# Designing a minibinder for a Ferrimonas GH18 protein

The target is a GH18 domain-containing protein from Ferrimonas.

Target sequence: MECPQPQHKEADMPQPKLVSYFAGGPLPLHRALDRPYTHLILAYLTSNEQSPFTLALSADLAAQATPPRFDAEINRAVRRLQQQGVKVMVSFGGPAMTTSAYRQLAGQESYLAYILAQFVVANELDGIDIHWEDAAAFIGQGGYDGVEFLTQLTRALRRELPGDRYLIAHSPQPPYLQEGYAMSGYLKVLQAAGSAIDLVTIQFYNNRPWSGDPLRIVESYQRYCQLPGMNTDKAILGLPIARHNALSTSFIPLDAIVRRIIGPLTRCGGLGGLMGWEFSGDHDGQWSHSIGEALAQALANQPRER

Starting binder sequence: IDIDAVVEILRGFPFPYLKLAEISRLDNGVIIYFYKVGEDSDDLVALIVRGDLLQIRIIPAEDAEELKERESR

Co-folded model of the target and the binder:
Amino acid sequence: MECPQPQHKEADMPQPKLVSYFAGGPLPLHRALDRPYTHLILAYLTSNEQSPFTLALSADLAAQATPPRFDAEINRAVRRLQQQGVKVMVSFGGPAMTTSAYRQLAGQESYLAYILAQFVVANELDGIDIHWEDAAAFIGQGGYDGVEFLTQLTRALRRELPGDRYLIAHSPQPPYLQEGYAMSGYLKVLQAAGSAIDLVTIQFYNNRPWSGDPLRIVESYQRYCQLPGMNTDKAILGLPIARHNALSTSFIPLDAIVRRIIGPLTRCGGLGGLMGWEFSGDHDGQWSHSIGEALAQALANQPRER
Amino acid sequence: IDIDAVVEILRGFPFPYLKLAEISRLDNGVIIYFYKVGEDSDDLVALIVRGDLLQIRIIPAEDAEELKERESR
């Protein structure tokens, strides 16, 4: 009921972001060129426990050559997107990572950050996302401290990738941000290193009560924007694009996203942006165009700074 | 899978009263469902174990079969 009031400095109000993860599938990346995406995140760059500092790209991203190199069509699309002002990042982690791989990396976060930053720079990307989902490491399992790992990796990445040029993002699930939950270790990560993070793409799918319920999603998003180390500008509200992109009960129809999520947040508390999982679900561009139009309308309706 | 290790992991959850509902095999792991005892909800806590990676989901019971199918890919 209560409408939280964000505190603004005298600076310009930031433009809301529209983010998607590109994880492969039937929709080629170049189809983003005529869509209102502001950020695209290529998923995934990975490691493994046998050779933790030998990075690999997911098969849908990779050229057939032996060093981790992007497919030529993906590279061309990235350059064209960047020429239009779209930020293109790579995501480290994802479902191919194991606890054993993370354990091998723990305590060596500065070197991991160095090799990740070299990959970002060599491939002329705009930044990196950490897609870490090893929740056991938040609750004393897995042989490493997840809070320490994520905090030290984030700080080291910021040292290697200056913030005036490069973005750092994280993609937590709501249980990782929820006060009172045992796996809420991202609260500590944000408090310790949140100043080094530009985007937090929060996964509002595949977890009750943060899935498929616009009211609960809005209330939780507003609460997370008030966390130490967070703010509205960093907080990106993540939803499934298509029904098949998440569990069926997580899906929210596009008209309900606009009416019951974007509308309320732009009228009260603010909205840093939306993230859609996963790019190929935006088959005909209707999802991205409708979301982009709603975000643009909200920006146009904001009170002007005087 | 070591059941005692799974029980140890569950002690850290915000769900102090969990009752085992189902264990199902995945292609490279297992998924374990728990009921939350003492709640008026059909939500399940799902532990998805692949190799040594543990993922945790909180889902309505109607999604349990769909989750198994997605995690088997």

All structures and binding outcomes described here are computed predictions rather than measurements.

## The start of strand 4

The first mutant carries V6I and L53K, and it outperforms the starting design in silico. Binder position 6, in helix 1, makes no lasting contact with either side chain. On strand 4, L53 lies against the target's D134, a poor chemical match between a hydrocarbon and a carboxylate. K53 instead donates hydrogen bonds to the target backbone at P95 and M97. Backbone carbonyls are natural partners for lysine's amino group, so this is the likelier source of the gain, although the two mutations are not separated. Both are kept, and this mutant becomes the current lead.

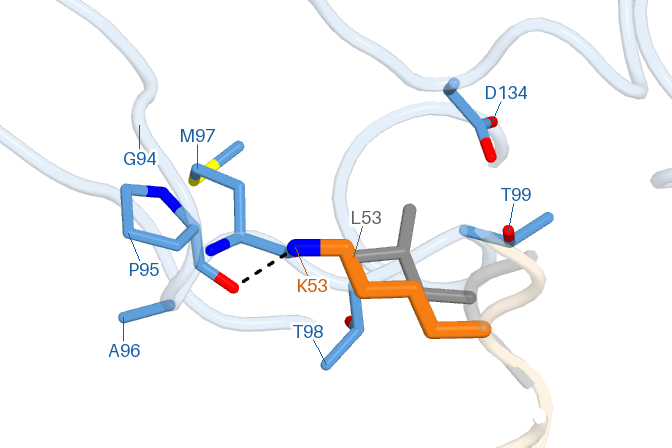
L53K beside target residues P95, M97 and D134, with the old side chain in gray, the new one in orange and the target's residues in blue. Only one of the repeated predictions is pictured each time, with dashes for its possible hydrogen bonds; the description keeps to bonds found in a majority of the models.

Applying A5Y and K53L to the current lead makes computed binding fall sharply. Position 5, in binder helix 1, only grazes the target's Q141 as either alanine or tyrosine. L53 gives up the hydrogen bonds to target P95 and M97 and returns to D134. This supports a preference for lysine, but the drop exceeds the earlier gain, so the tyrosine may carry its own cost. Neither mutation is kept.

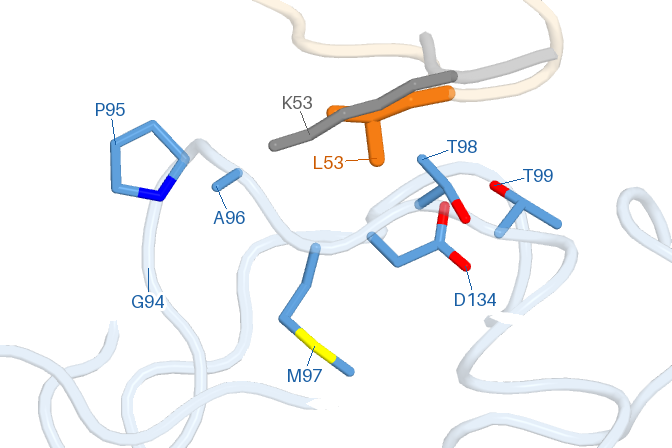
K53L with target residues P95, M97 and D134.

## Along strand 4 and the loop before it

The combination of P14I, D43R and I58W is expected to be a weaker binder than the current lead. On strand 4, W58 retains isoleucine's backbone hydrogen bonds to target N207 and R208 and adds packing against P175, Y181, M183, N207 and W210. However, binder loop residue 14 loses touch with target Y181. On strand 3, D43R removes a salt bridge to target R208 and brings a like charge near it. These costs may mask useful packing, or tryptophan may be too bulky. The mutant is discarded.

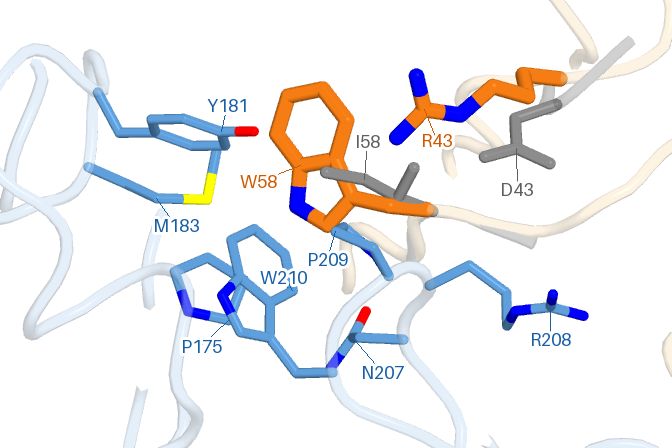
I58W and D43R among target residues P175, Y181, M183, R208 and W210.

D52N, L54F and E66Q together give a predicted loss, leaving the lead unchanged. The binder's loop residue D52 hydrogen-bonds to target T99 and S100 and pairs with R103, whereas neutral N52 keeps only the bond from its own backbone to T99. The other changes look milder: F54 still rests on target A136, and Q66, in helix 2, still hydrogen-bonds to target S248, though it packs less. The missing carboxylate at position 52 is a plausible cause.

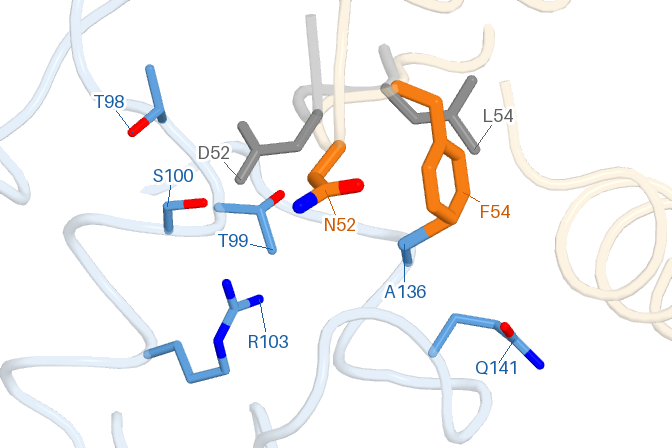
D52N and L54F near target residues T99, S100, R103 and A136.

A mutant with D52S and I58Q underperforms the current lead in silico and is set aside. The short S52 touches target T99 but makes none of aspartate's polar contacts. Q58 hydrogen-bonds to the backbone of target R208 while losing the bond to N207. Between them, binder K53 loses its bond to target P95, and binder R57 its bond to target Q173, suggesting that the whole strand sits less well.

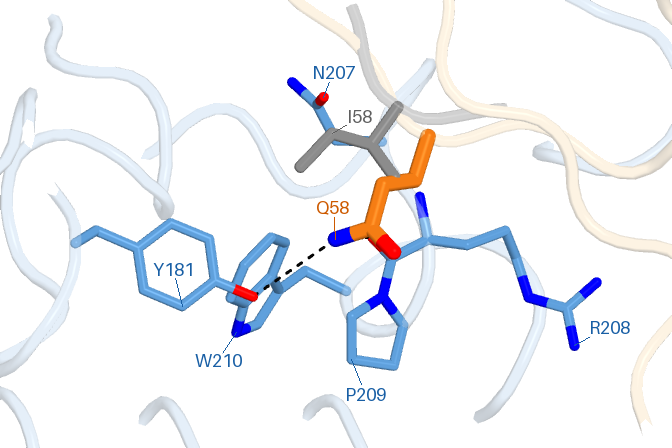
I58Q with target residues Y181, N207 and R208.

## Helix 2 and the neighboring strands

With D43E, K53R and R70E, computed binding goes down. E43 still touches target R208 but forms no salt bridge. R53 keeps the hydrogen bond to target P95 and leans on T98, but loses M97. Conserving a charge therefore need not conserve a contact. In helix 2, R70 donates hydrogen bonds to the target backbone at H244 and A246, which a glutamate side chain cannot do, and E70 finds no stable partner. Any of these changes could contribute, and none is retained.

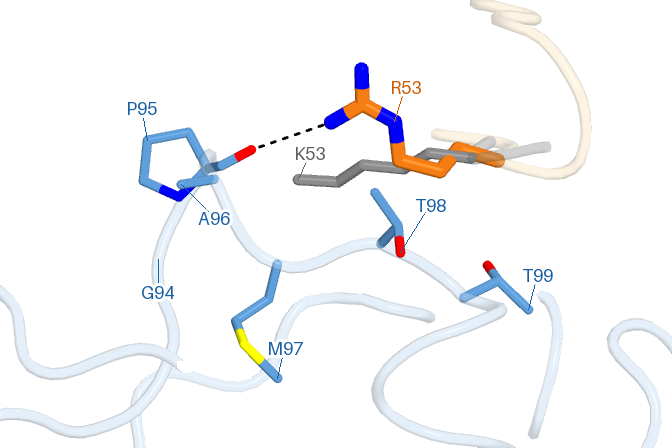
K53R beside target residues P95, M97 and T98.

Pairing A5I with E66A produces a large predicted loss. I5 gains packing against target Q141. Meanwhile, trimming E66 to alanine removes its hydrogen bonds to the side chain and backbone of target S248 and leaves only a glancing contact with L247. Helix 2 probably loses an anchor, although a penalty from the larger residue at position 5 cannot be excluded. The lead stands.

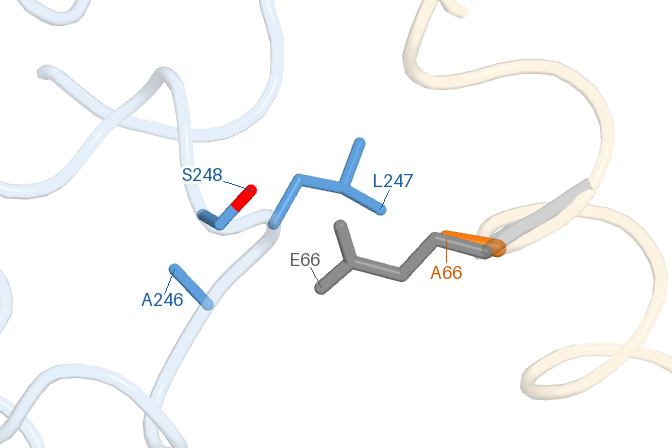
E66A opposite target residues A246, L247 and S248.

The mutant carrying A5L and P60H is expected to bind more weakly than the current lead and is dropped. L5 only brushes target Q141. At the end of strand 4, P60 fits against target R208 and T249, whereas H60 reaches only R208. Farther away, binder I9 loses target I139, and binder K53 loses target M97. Compact, rigid proline may help seat the binder, but its effect is not isolated.

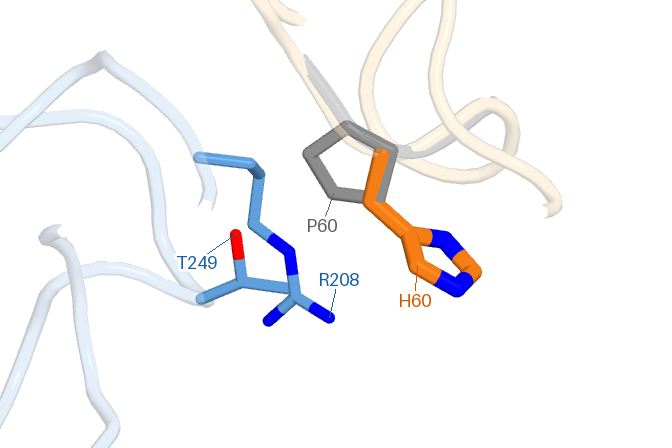
P60H with target residues R208 and T249.

## The target surface around Y181

Together, I9K, L54K and I58Y outperform the current lead in silico by a wide margin. Y58 preserves the backbone hydrogen bonds to target N207 and R208 and lays its ring against P175, Y181 and M183, a largely nonpolar patch suited to an aromatic group. In helix 1, K9 packs against target I139 as isoleucine does, presumably through its hydrocarbon stem. K54 makes only faint contact with target A135 and A136.

The tyrosine offers the clearest explanation, but it cannot take sole credit. Tryptophan reaches the same patch in a mutant with a predicted loss, so either ring size or the accompanying mutations matter. All three mutations pass into the new lead.

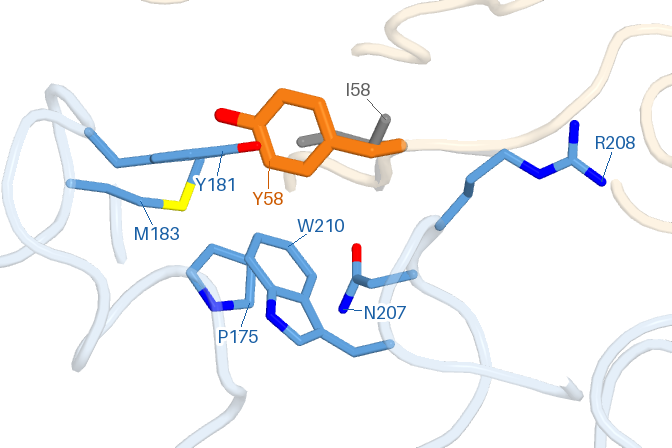
I58Y among target residues P175, Y181, M183, N207 and R208.

Computed binding goes up with F13H, P14G and K54L. In the binder loop after helix 1, F13 touches only target G180, while the smaller, more polar H13 lies along G180, Y181 and A182. G14 gives up proline's contact with target Y181, but its flexibility may let the histidine settle. Restoring L54 recovers a nonpolar contact with target A136. Elsewhere, the backbone of binder D2 gains a hydrogen bond to target Q141, and binder Y58 loses target M183. The individual contributions are unresolved, and the whole mutant becomes the current lead.

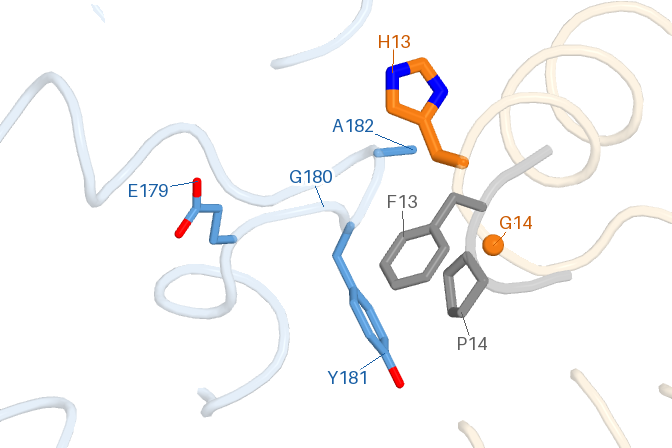
F13H and P14G alongside target residues E179, G180, Y181 and A182.

## Target R208 and the polar contacts on either side

D43L with E62Q leaves computed binding about level, so the lead is retained. L43 trades the salt bridge with target R208 for packing against it, and Q62, in helix 2, touches target T249 just as glutamate does. Arginine offers a nonpolar stem as well as a charge, which may explain why this salt bridge appears replaceable.

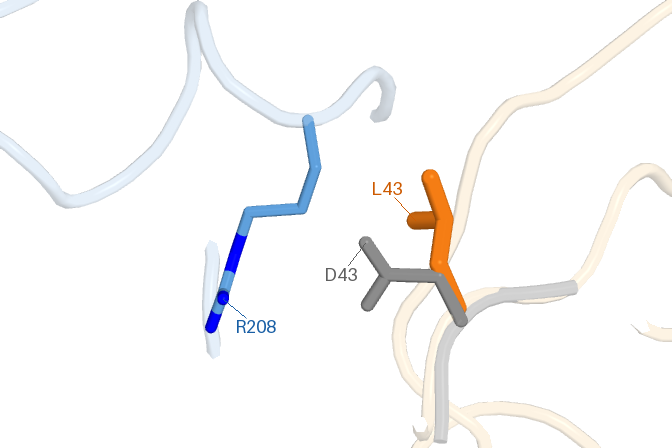
D43L next to target residue R208.

A mutant combining A5H, H13W and E66N underperforms in silico and is not carried forward. H5 merely skims target Q141. The bulky W13 keeps target A182 but loses G180 and Y181, while N66 retains the hydrogen bonds to target S248 with less packing. A poorer fit at position 13 is a reasonable inference, though every mutant that alters position 5 or 66 also shows a predicted loss.

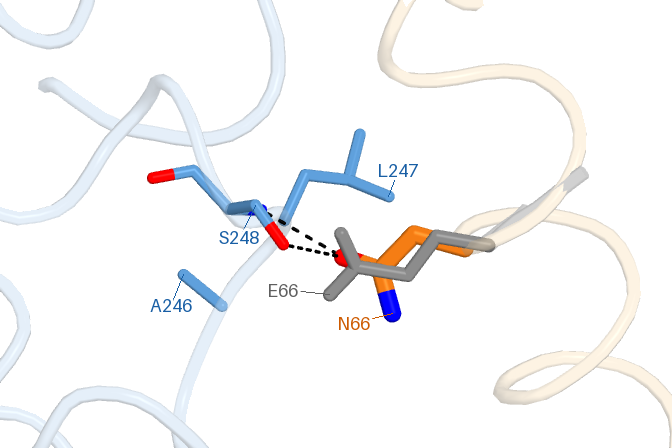
E66N with target residues A246, L247 and S248.

D43Y, R57Y and P60Q bring no clear predicted change and are not adopted. Y43 rests against target R208 without a salt bridge. On strand 4, Y57 keeps target N206 but loses the hydrogen bond to Q173, and Q60 hydrogen-bonds to target R208 while leaving T249. Binder E62 and D63 now form salt bridges with R208, which may offset the lost contacts.

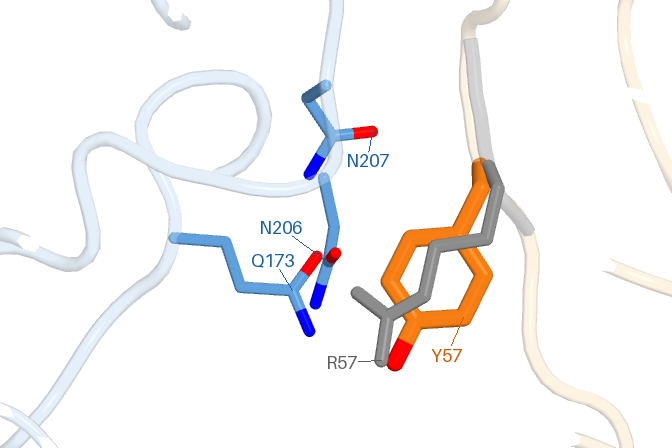
R57Y near target residues Q173, N206 and N207.

Introducing I1S, D43W and D52T results in a predicted loss, and the current lead stays. S1 loses a marginal contact between the binder's N-terminus and target Q141. W43 packs against target R208, while binder D42 takes over the salt bridge. T52 keeps only its backbone hydrogen bond to target T99 and loses the bonds to S100. Since leucine and tyrosine appear tolerated at position 43, suspicion falls mainly on D52T.

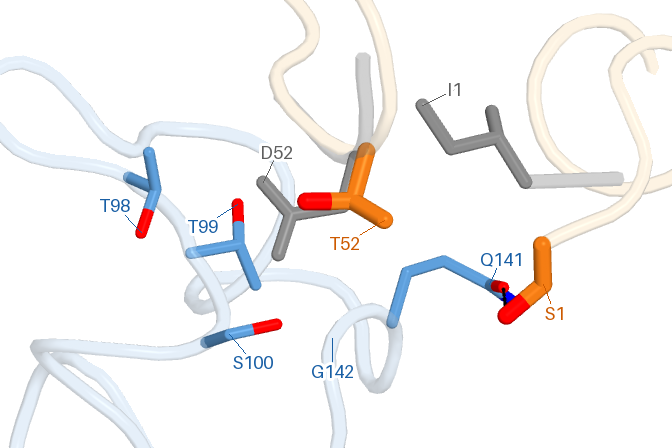
D52T and I1S with target residues T99, S100 and Q141.

## The whole interface

The best design overall carries V6I, I9K, F13H, P14G, L53K and I58Y. It is expected to be a much stronger binder than the starting design, and its interface is predicted with confidence.

Final binder sequence: IDIDAIVEKLRGHGFPYLKLAEISRLDNGVIIYFYKVGEDSDDLVALIVRGDKLQIRYIPAEDAEELKERESR

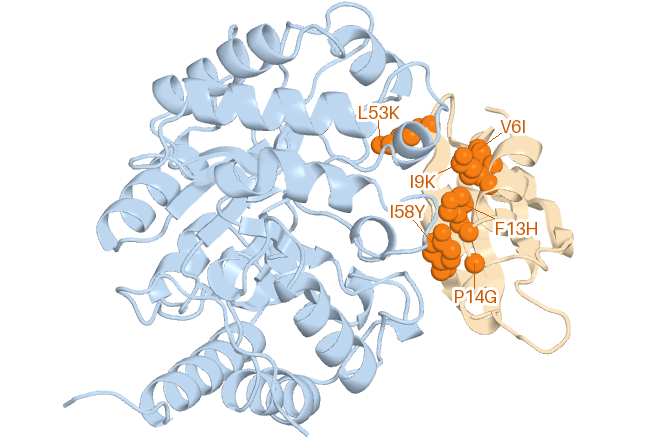
The final complex, with the target in pale blue, the binder in pale orange and the side chains that differ from the start as orange spheres.

The predictions favor a binder whose strand 4 pairs through its backbone with target N207 and R208. Along this segment they favor aspartate at 52 for target T99 and S100, lysine at 53 for the target backbone near M97, leucine at 54 for target A136, and tyrosine at 58 for target P175 and Y181. On one side, binder H13 followed by G14 suits the target's G180 to A182 loop. On the other, the favored helix 2 offers E66 to target S248 and R70 to the target backbone at H244 and A246.

Binder positions 43, 57 and 62 appear more permissive, and position 60 accepts glutamine in one combination. The predictions argue against replacing D52 or E66, enlarging A5, returning to leucine at 53, or reversing the charge at 43 or 70. Because every mutant combines several mutations, each of these single-position preferences remains an inference.